Side-chain swaps in a minibinder against a bacterial DUF2188 domain-containing protein

Target, the DUF2188 domain-containing protein: MTVATWFVVQPYERSKKGRMIQRDAREWQSAEAACREGLRVAAQGGVAVAFIRTGDPETGEFAEAVILGVYGALPDEVLAV

Starting binder, 84 residues: SNPHLRIFRTLIREEERLARREEEEGAEEVGEGEMTLLDVLMDIFPILLPALEGIAENSESEEDREEAREIRRRFMELYERHNQ

Computed backbone of the complex, before any changes:
């Protein structure tokens, strides 16, 4: 039984023209690193969701994502802890 | 308080605001592969939905469960209209 946990960021980066482009989700080494990346994307005018994904890659079964934060979409930054 | 509910409250308000703006002013033109902010919020919705459903089903607070269900209803309405 091999349950693994990943810290994932799904980013949407703002181009010079002010539109957003989806970029590939990336895995990070820790919740802190994922949240830091979410903040970086937002500081550049984009949007990101940072979340924890837990599951068994051998079976493809994954638990519900645990939201770490949504960055850049909101008038004030609203973070999950 | 439940930090996920705060995120969802804020998110649904912004989504509804953007949707009303589109109805009143028309959708923003975007190039191939580009997204408006509303497009982005709708794209992240499937990631967020299971957490909201977990609150609706499992929170010990009846008030939180009711709020989560109402927010889910509002999300689903916007999501379906956006993807028509």
């Amino acid at each position: 039984m091999t349950v693994a946990t990943w810290f994932v960021v799904q980013p949407y980066e703002r181009s010079k023209k002010g539109r957003m482009i989806q970029r590939d989700a990336r895995e990070w080494q820790s919740a802190e690193a994922a949240c830091r990346e979410g903040l970086r994307v937002a500081a550049q005018g984009g949007v990101a969701v940072a979340f924890i994904r837990t599951g068994d890659p051998e079976t493809g079964e994954f638990a519900e994502a645990v939201i770490l934060g949504v960055y850049g979409a909101l008038p004030d930054e609203v973070l999950a802890v | 308080s439940n930090p996920h509910l705060r995120i969802f409250r804020t998110l649904i308000r912004e989504e509804e605001r953007l949707a009303r703006r589109e109805e009143e002013e028309g959708a923003e033109e975007v190039g191939e592969g580009e997204m408006t902010l509303l497009d982005v919020l709708m794209d992240i919705f499937p990631i967020l939905l299971p957490a909201l459903e977990g609150i609706a089903e499992n929170s010990e607070s009846e008030e939180d469960r009711e709020e989560a269900r109402e927010i889910r209803r509002r999300f689903m309405e916007l999501y379906e209209r956006h993807n028509q």

The site lay across the target's strands and adjoining loops. In the starting design, binder helix 1 met a hydrophobic patch including target Ile67, Val70, Leu74 and Leu79. The following loop ran along target Arg19 and Met20, and helix 2 crossed target Tyr12, Val49 and Phe51. All structures and effects on binding here were computed by a predictive model, not measured.

1. L37E scored about level with the starting design. Leu37, in helix 2, had rested against target Met20 and Ala73, whereas glutamate found no lasting partner. That hydrophobic contact therefore seemed dispensable, but the swap was not kept.

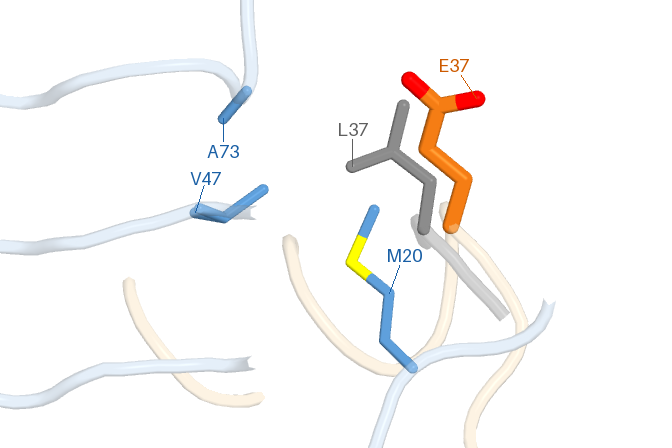
L37E near target Met20, Val47 and Ala73, with the old side chain gray, the new one orange and target residues blue. In every panel, a dashed line is a polar contact in that particular model; the text follows the consensus of the predictions, so the two can differ.

2. E34D+M35W+L37F ranked far lower than the start. In the binder loop, Glu34 had lain against target Arg19, and Met35 had touched target Tyr12 while hydrogen bonding to Met20, backbone to backbone. The two new rings may have crowded this region, but the variant could not be placed reliably on the target.

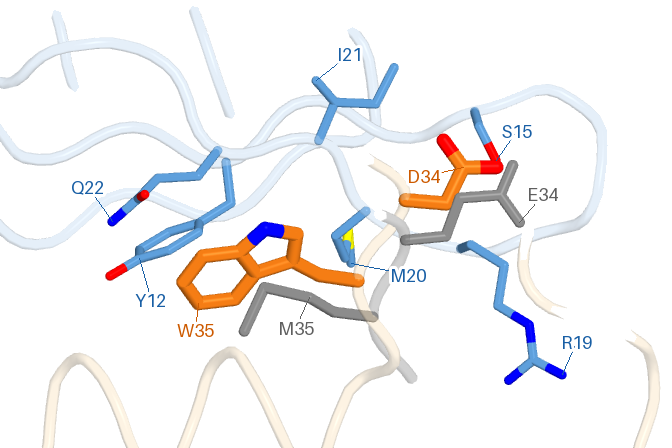
M35W+E34D with target Tyr12, Arg19, Met20 and Gln22.

3. I7G left predicted binding about the same and was not kept. Ile7, in helix 1, had contacted target Val70, Leu79 and Ala80; glycine only grazed Val70. Binder Phe8 and Leu11 picked up contacts with target Val70, perhaps compensating, although packing against target Leu74 was lost.

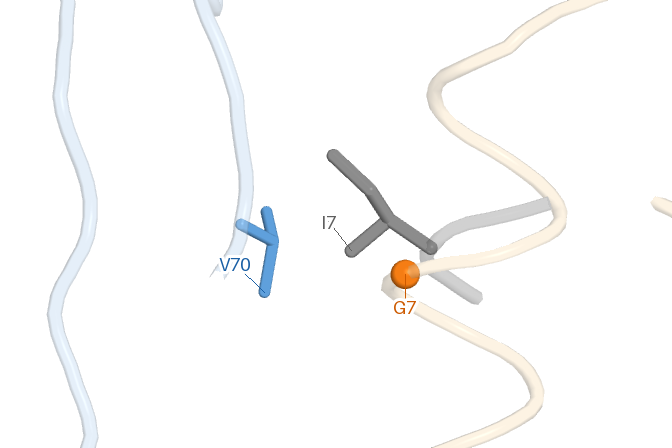
I7G beside target Val70, with the old binder laid onto the new pose.

4. I7V+L11M+E34Q+L37I was a far poorer predicted binder. These mild swaps altered helix 1, including Leu11 against target Leu74, along with the loop beside target Arg19 and helix 2 beside target Met20. No dependable binding arrangement emerged, so the contacts could not identify a cause.

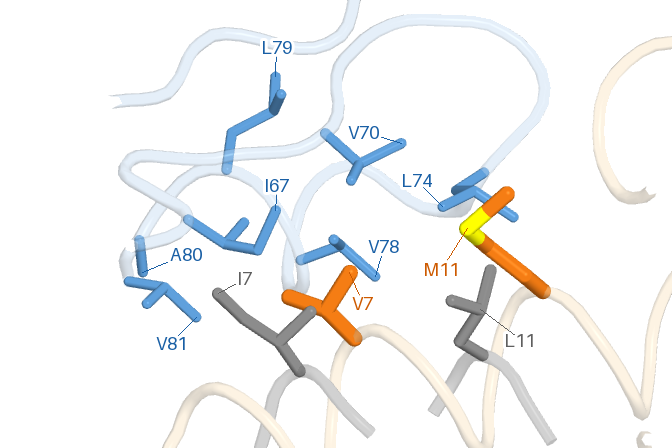
I7V+L11M with target Ile67, Val70, Leu74 and Leu79.

5. I7F+M35Y+I47M+P50Y scored far below the start. In helix 2, Ile47 had met target Gln10 and Phe51, and Pro50 had met target Glu64. Three added aromatic rings may have been hard to accommodate, though the binder's position was too uncertain to tell.

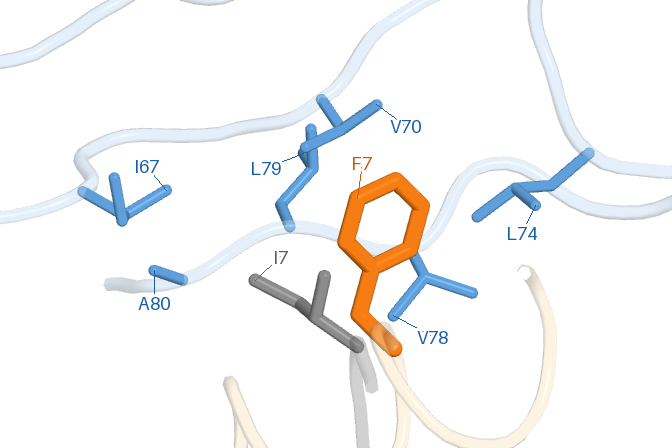
I7F near target Val70, Leu79 and Ala80, with the variant laid onto the earlier design's pose.

6. With E34Y+L37V+I44V+A51M, predicted binding was much weaker. The valines shortened two contact residues of helix 2, including Ile44 over target Tyr12 and Val49, while tyrosine added bulk near target Arg19 and methionine near target Ala65 and Ile67. The fit may have suffered either way, but no reliable complex was obtained.

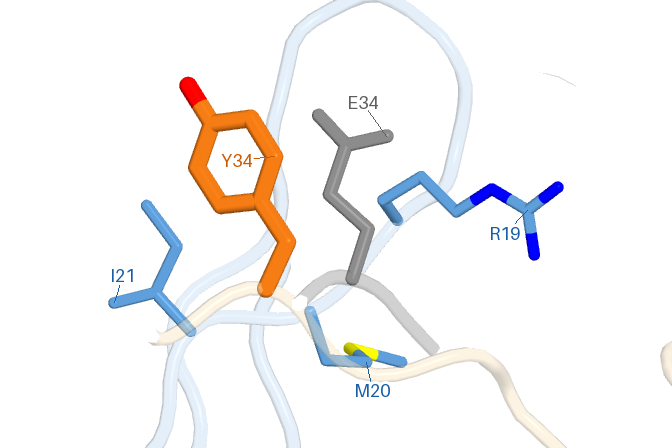
E34Y with target Arg19, Met20 and Ile21.

7. T10I made no appreciable difference to the ranking, and the start remained the best design so far. Both side chains reached from helix 1 to target Leu74, so extra hydrophobicity apparently added little to that contact.

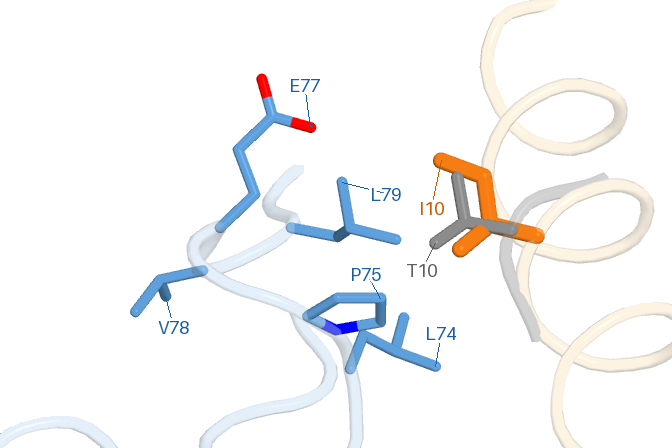
T10I with target Leu74, Pro75 and Leu79.

8. H4Q+L37E+D43N+P50E scored above the start and became the best design so far. Gln4 kept histidine's hydrogen bond to the backbone of target Ile67 and also touched Val66, while Asn43 preserved the hydrogen bonds to target Tyr12 and Gln22. Glu37 formed a salt bridge with target Arg14. Glu50 formed another with target Arg53 and hydrogen bonded to the backbone of target Ala65. Pairing acids with these arginines plausibly helped, but L37E alone had been neutral, and no single swap could be credited.

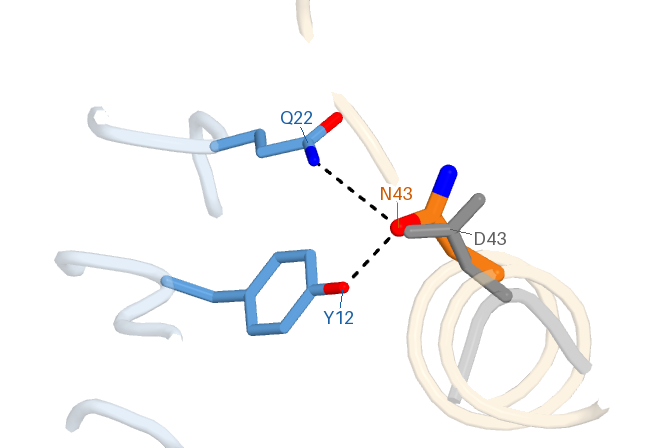
D43N with target Tyr12 and Gln22.

9. E28I+E29Y+L48Y+N58D was predicted to impair binding greatly relative to variant 8. The binder loop lost two links to target Arg19, the Glu28 salt bridge and the Glu29 backbone hydrogen bond. Tyr48 still met target Ile67, as leucine had, and position 58 lost only a marginal contact. A loosened loop was one plausible cause.

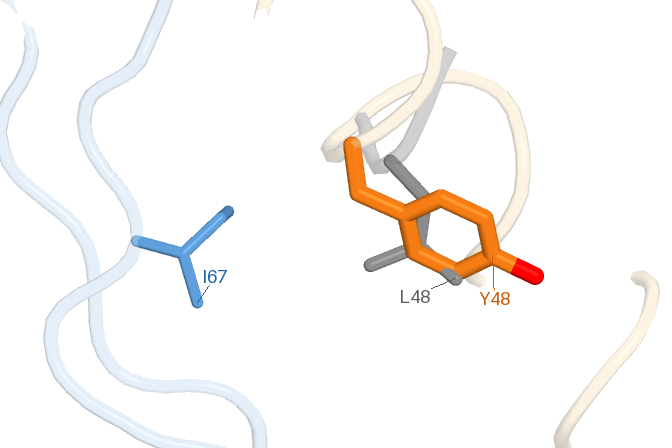
L48Y beside target Ile67.

10. Q4L+E29Y+M35F ranked far lower than the best design so far. Leucine, lacking a polar side-chain group, gave up the Gln4 hydrogen bond to target Ile67 and its packing too. Both altered loop residues kept their backbone bonds, but Phe35 lay against target Met20 and Gln22 instead of Tyr12. Either disturbance could have contributed.

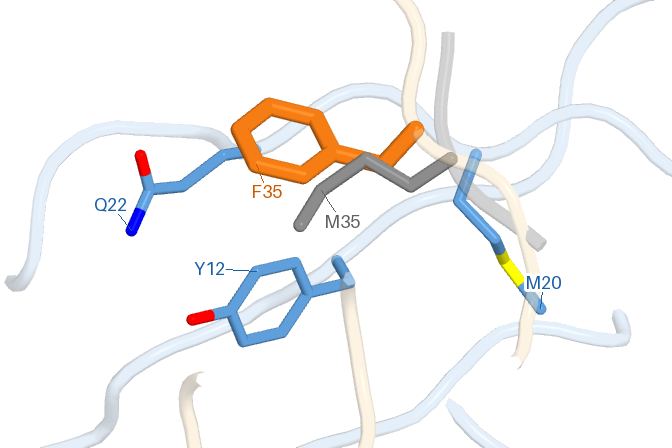
M35F with target Tyr12, Met20 and Gln22.

11. T10M+L11I+G33L+N43M gave much weaker predicted binding. Position 10 shifted from target Leu74 to Val78, while Ile11 kept leucine's partners. Met43 lost the hydrogen bonds to target Tyr12 and Gln22. Replacing flexible Gly33 may have reshaped the loop, since binder Val30 and Glu34 left target Arg19 and binder Met35 left target Tyr12.

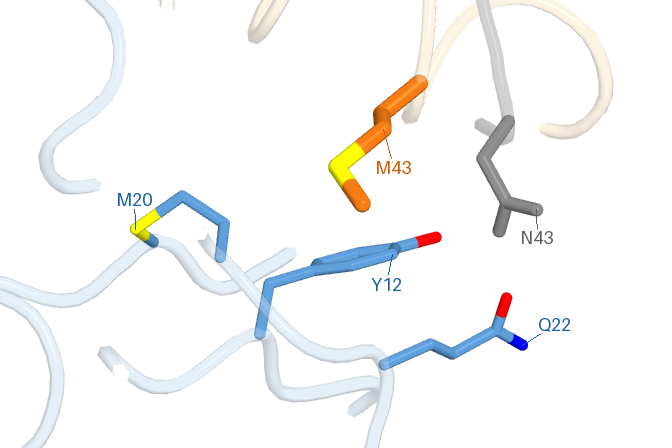
N43M with target Tyr12, Met20 and Gln22.

12. Q4N+M35L+R65E scored far below variant 8. Asn4, one methylene shorter than glutamine, scarcely reached target Ile67 and lost the hydrogen bond. Leu35 retained methionine's contacts, and position 65, in helix 3, had no stable target partner with either charge. The shorter reach at position 4 was a possible cause, though it was not isolated.

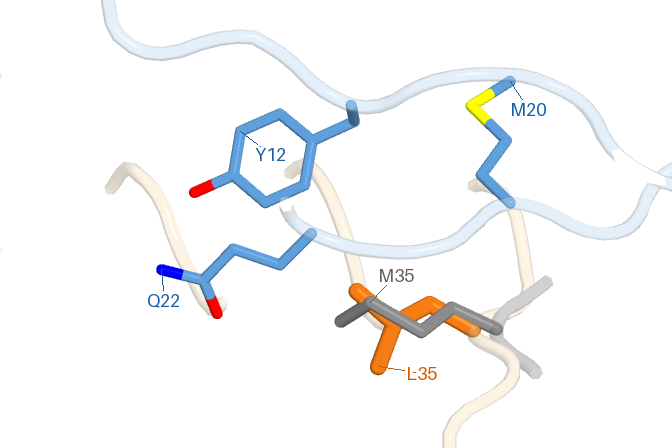
M35L with target Tyr12, Met20 and Gln22.

13. A51I was a poorer predicted binder than variant 8. The larger helix 2 residue touched target Ala65 as well as Ile67, but neighboring binder Glu50 lost its hydrogen bond to Ala65, and helix 1 lost some packing. The added bulk seemed to displace useful contacts.

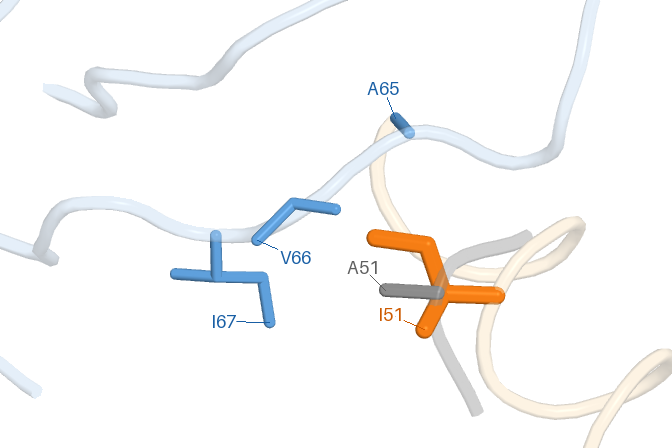
A51I with target Ala65, Val66 and Ile67.

14. I7V was predicted to improve binding and was carried forward. In variant 8, Ile7 only skimmed the target from Ile67 to Val70. Valine settled against target Leu79 and Ala80; binder Thr10 and Leu11 also reached Leu79, and binder Arg6 hydrogen bonded to the Ala80 backbone. The smaller side chain apparently let helix 1 fit this patch more closely.

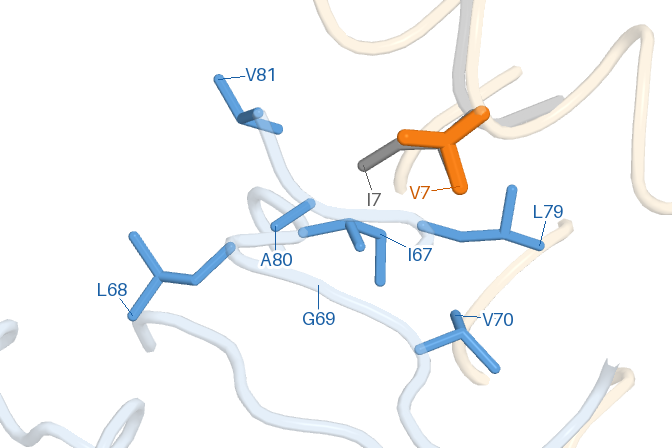
I7V with target Ile67, Val70, Leu79 and Ala80.

15. E15Q+V40A+P46M ranked higher than variant 14 and became the best design so far. Ala40, in helix 2, kept valine's contacts with target Tyr12 and Met20 but lost target Val47, while binder Met35 gained packing against Met20. Positions 15 and 46 had no lasting target contact before or after. Removing a proline may have steadied helix 2, or alanine may have eased the fit; the effects were not separated.

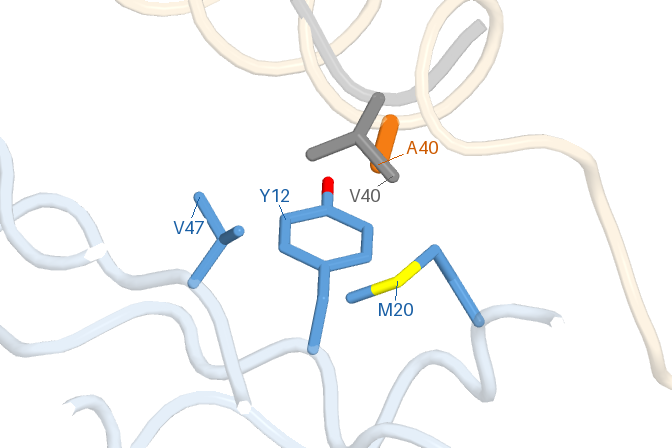
V40A with target Tyr12, Met20 and Val47.

16. T10R scored on a par with variant 15 and was not adopted. Threonine had leaned on target Leu74, whereas arginine only brushed Leu74 and Glu77, forming no salt bridge. As with T10I, the position appeared tolerant.

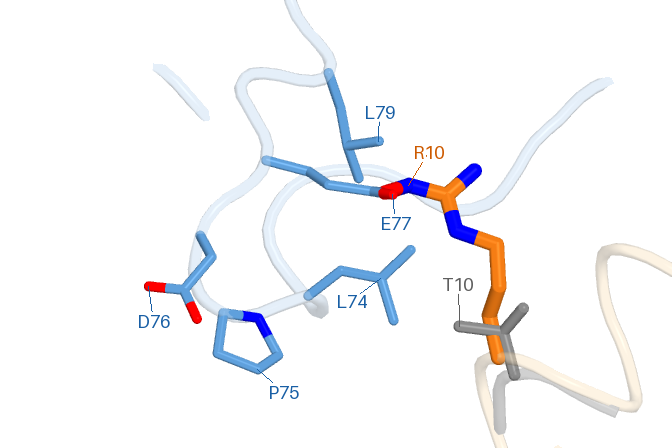
T10R with target Leu74, Asp76 and Glu77.

17. With N43G, predicted binding was essentially unchanged, and asparagine stayed. In the best design so far, Asn43 rested on target Tyr12 without its earlier hydrogen bonds. Glycine removed most of that contact, suggesting that it contributed little in this setting.

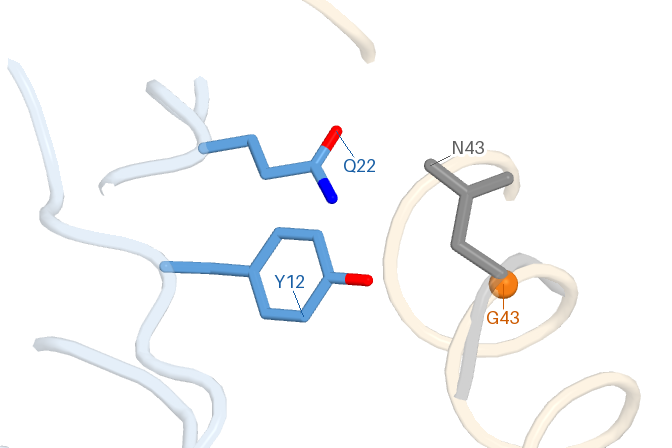
N43G with target Tyr12 and Gln22.

18. R6K ranked alongside variant 15 and was not kept. Arg6, in helix 1, had only a glancing contact with target Asp76. Lysine lay against target Leu79, and binder Pro3 and Gln4 reached target Val81, yet the added contacts brought no evident benefit.

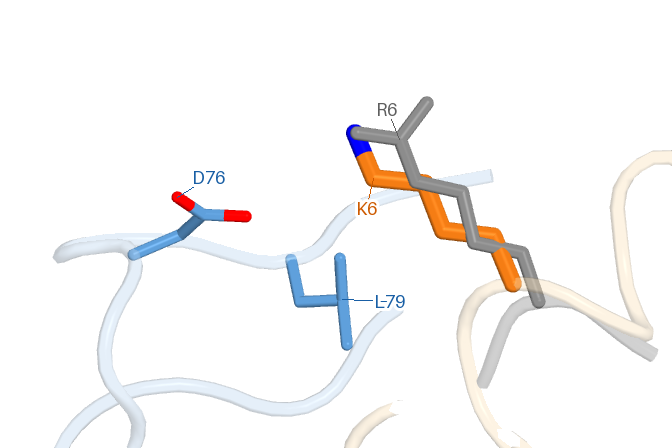
R6K with target Asp76 and Leu79.

19. L11N+E29F+L48V+E50R was a far poorer predicted binder than variant 15. Polar Asn11 nearly lost target Leu74, and the shorter Val48 kept target Ile67 but no longer reached Val49. Phe29 retained the backbone bond to target Arg19, and Arg50 lay against target Glu64. Reduced hydrophobic packing by both helices was a plausible explanation.

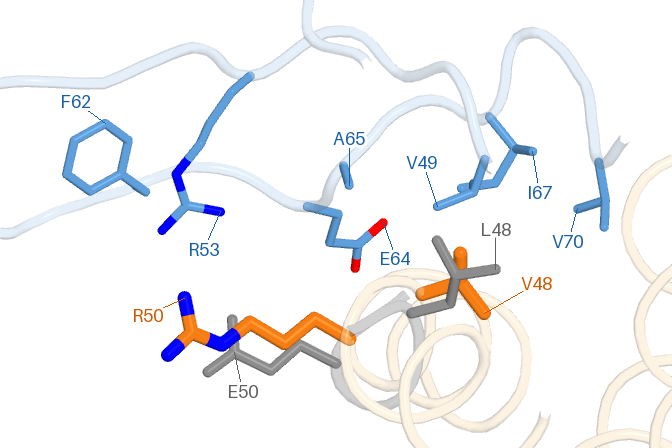
L48V+E50R with target Val49, Arg53, Glu64 and Ile67.

The best design overall was variant 15, which carried H4Q+I7V+E15Q+L37E+V40A+D43N+P46M+P50E. It ranked far higher than the start, and its interface was predicted with confidence.

Final sequence: SNPQLRVFRTLIREQERLARREEEEGAEEVGEGEMTELDALMNIFMILLEALEGIAENSESEEDREEAREIRRRFMELYERHNQ

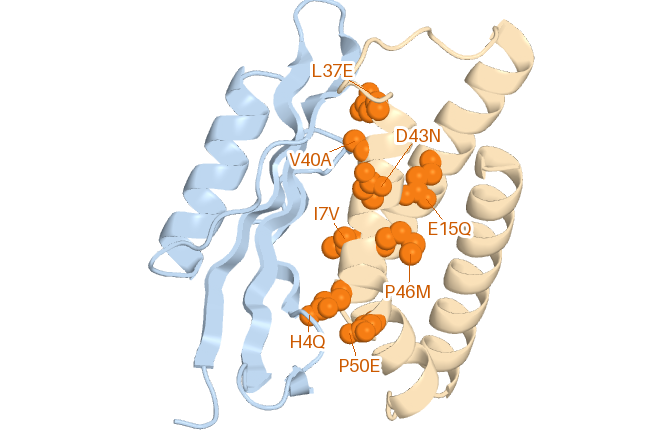
The final complex, with the target pale blue, the binder pale orange and side chains that differ from the start as orange spheres.

Against this target, the predictions favored mostly aliphatic packing flanked by polar contacts. In binder helix 1, that meant Gln4 and Phe8 on target Ile67, compact Val7 between target Ile67 and Leu79, and hydrophobic Leu11 on target Leu74. In the binder loop, acidic Glu28 and the backbone bond of Glu29 held target Arg19, while Met35 covered target Tyr12 and Met20. Helix 2 paired Glu37 with target Arg14 and laid small Ala40 and hydrophobic Ile44, Ile47 and Leu48 across target Tyr12, Val49, Phe51 and Ile67. The salt bridge from binder Glu50 did not persist, and binder positions 6, 10 and 43 tolerated the single swaps tried.

The predictions disfavored enlarging binder Ala51 to isoleucine. Every variant that introduced an aromatic residue, or replaced binder Leu11, Glu29, Glu34, Met35 or Leu48, scored far below the design it came from, as did both that replaced Gln4. Those swaps always came in groups, so they argued for caution without showing that any one residue was essential.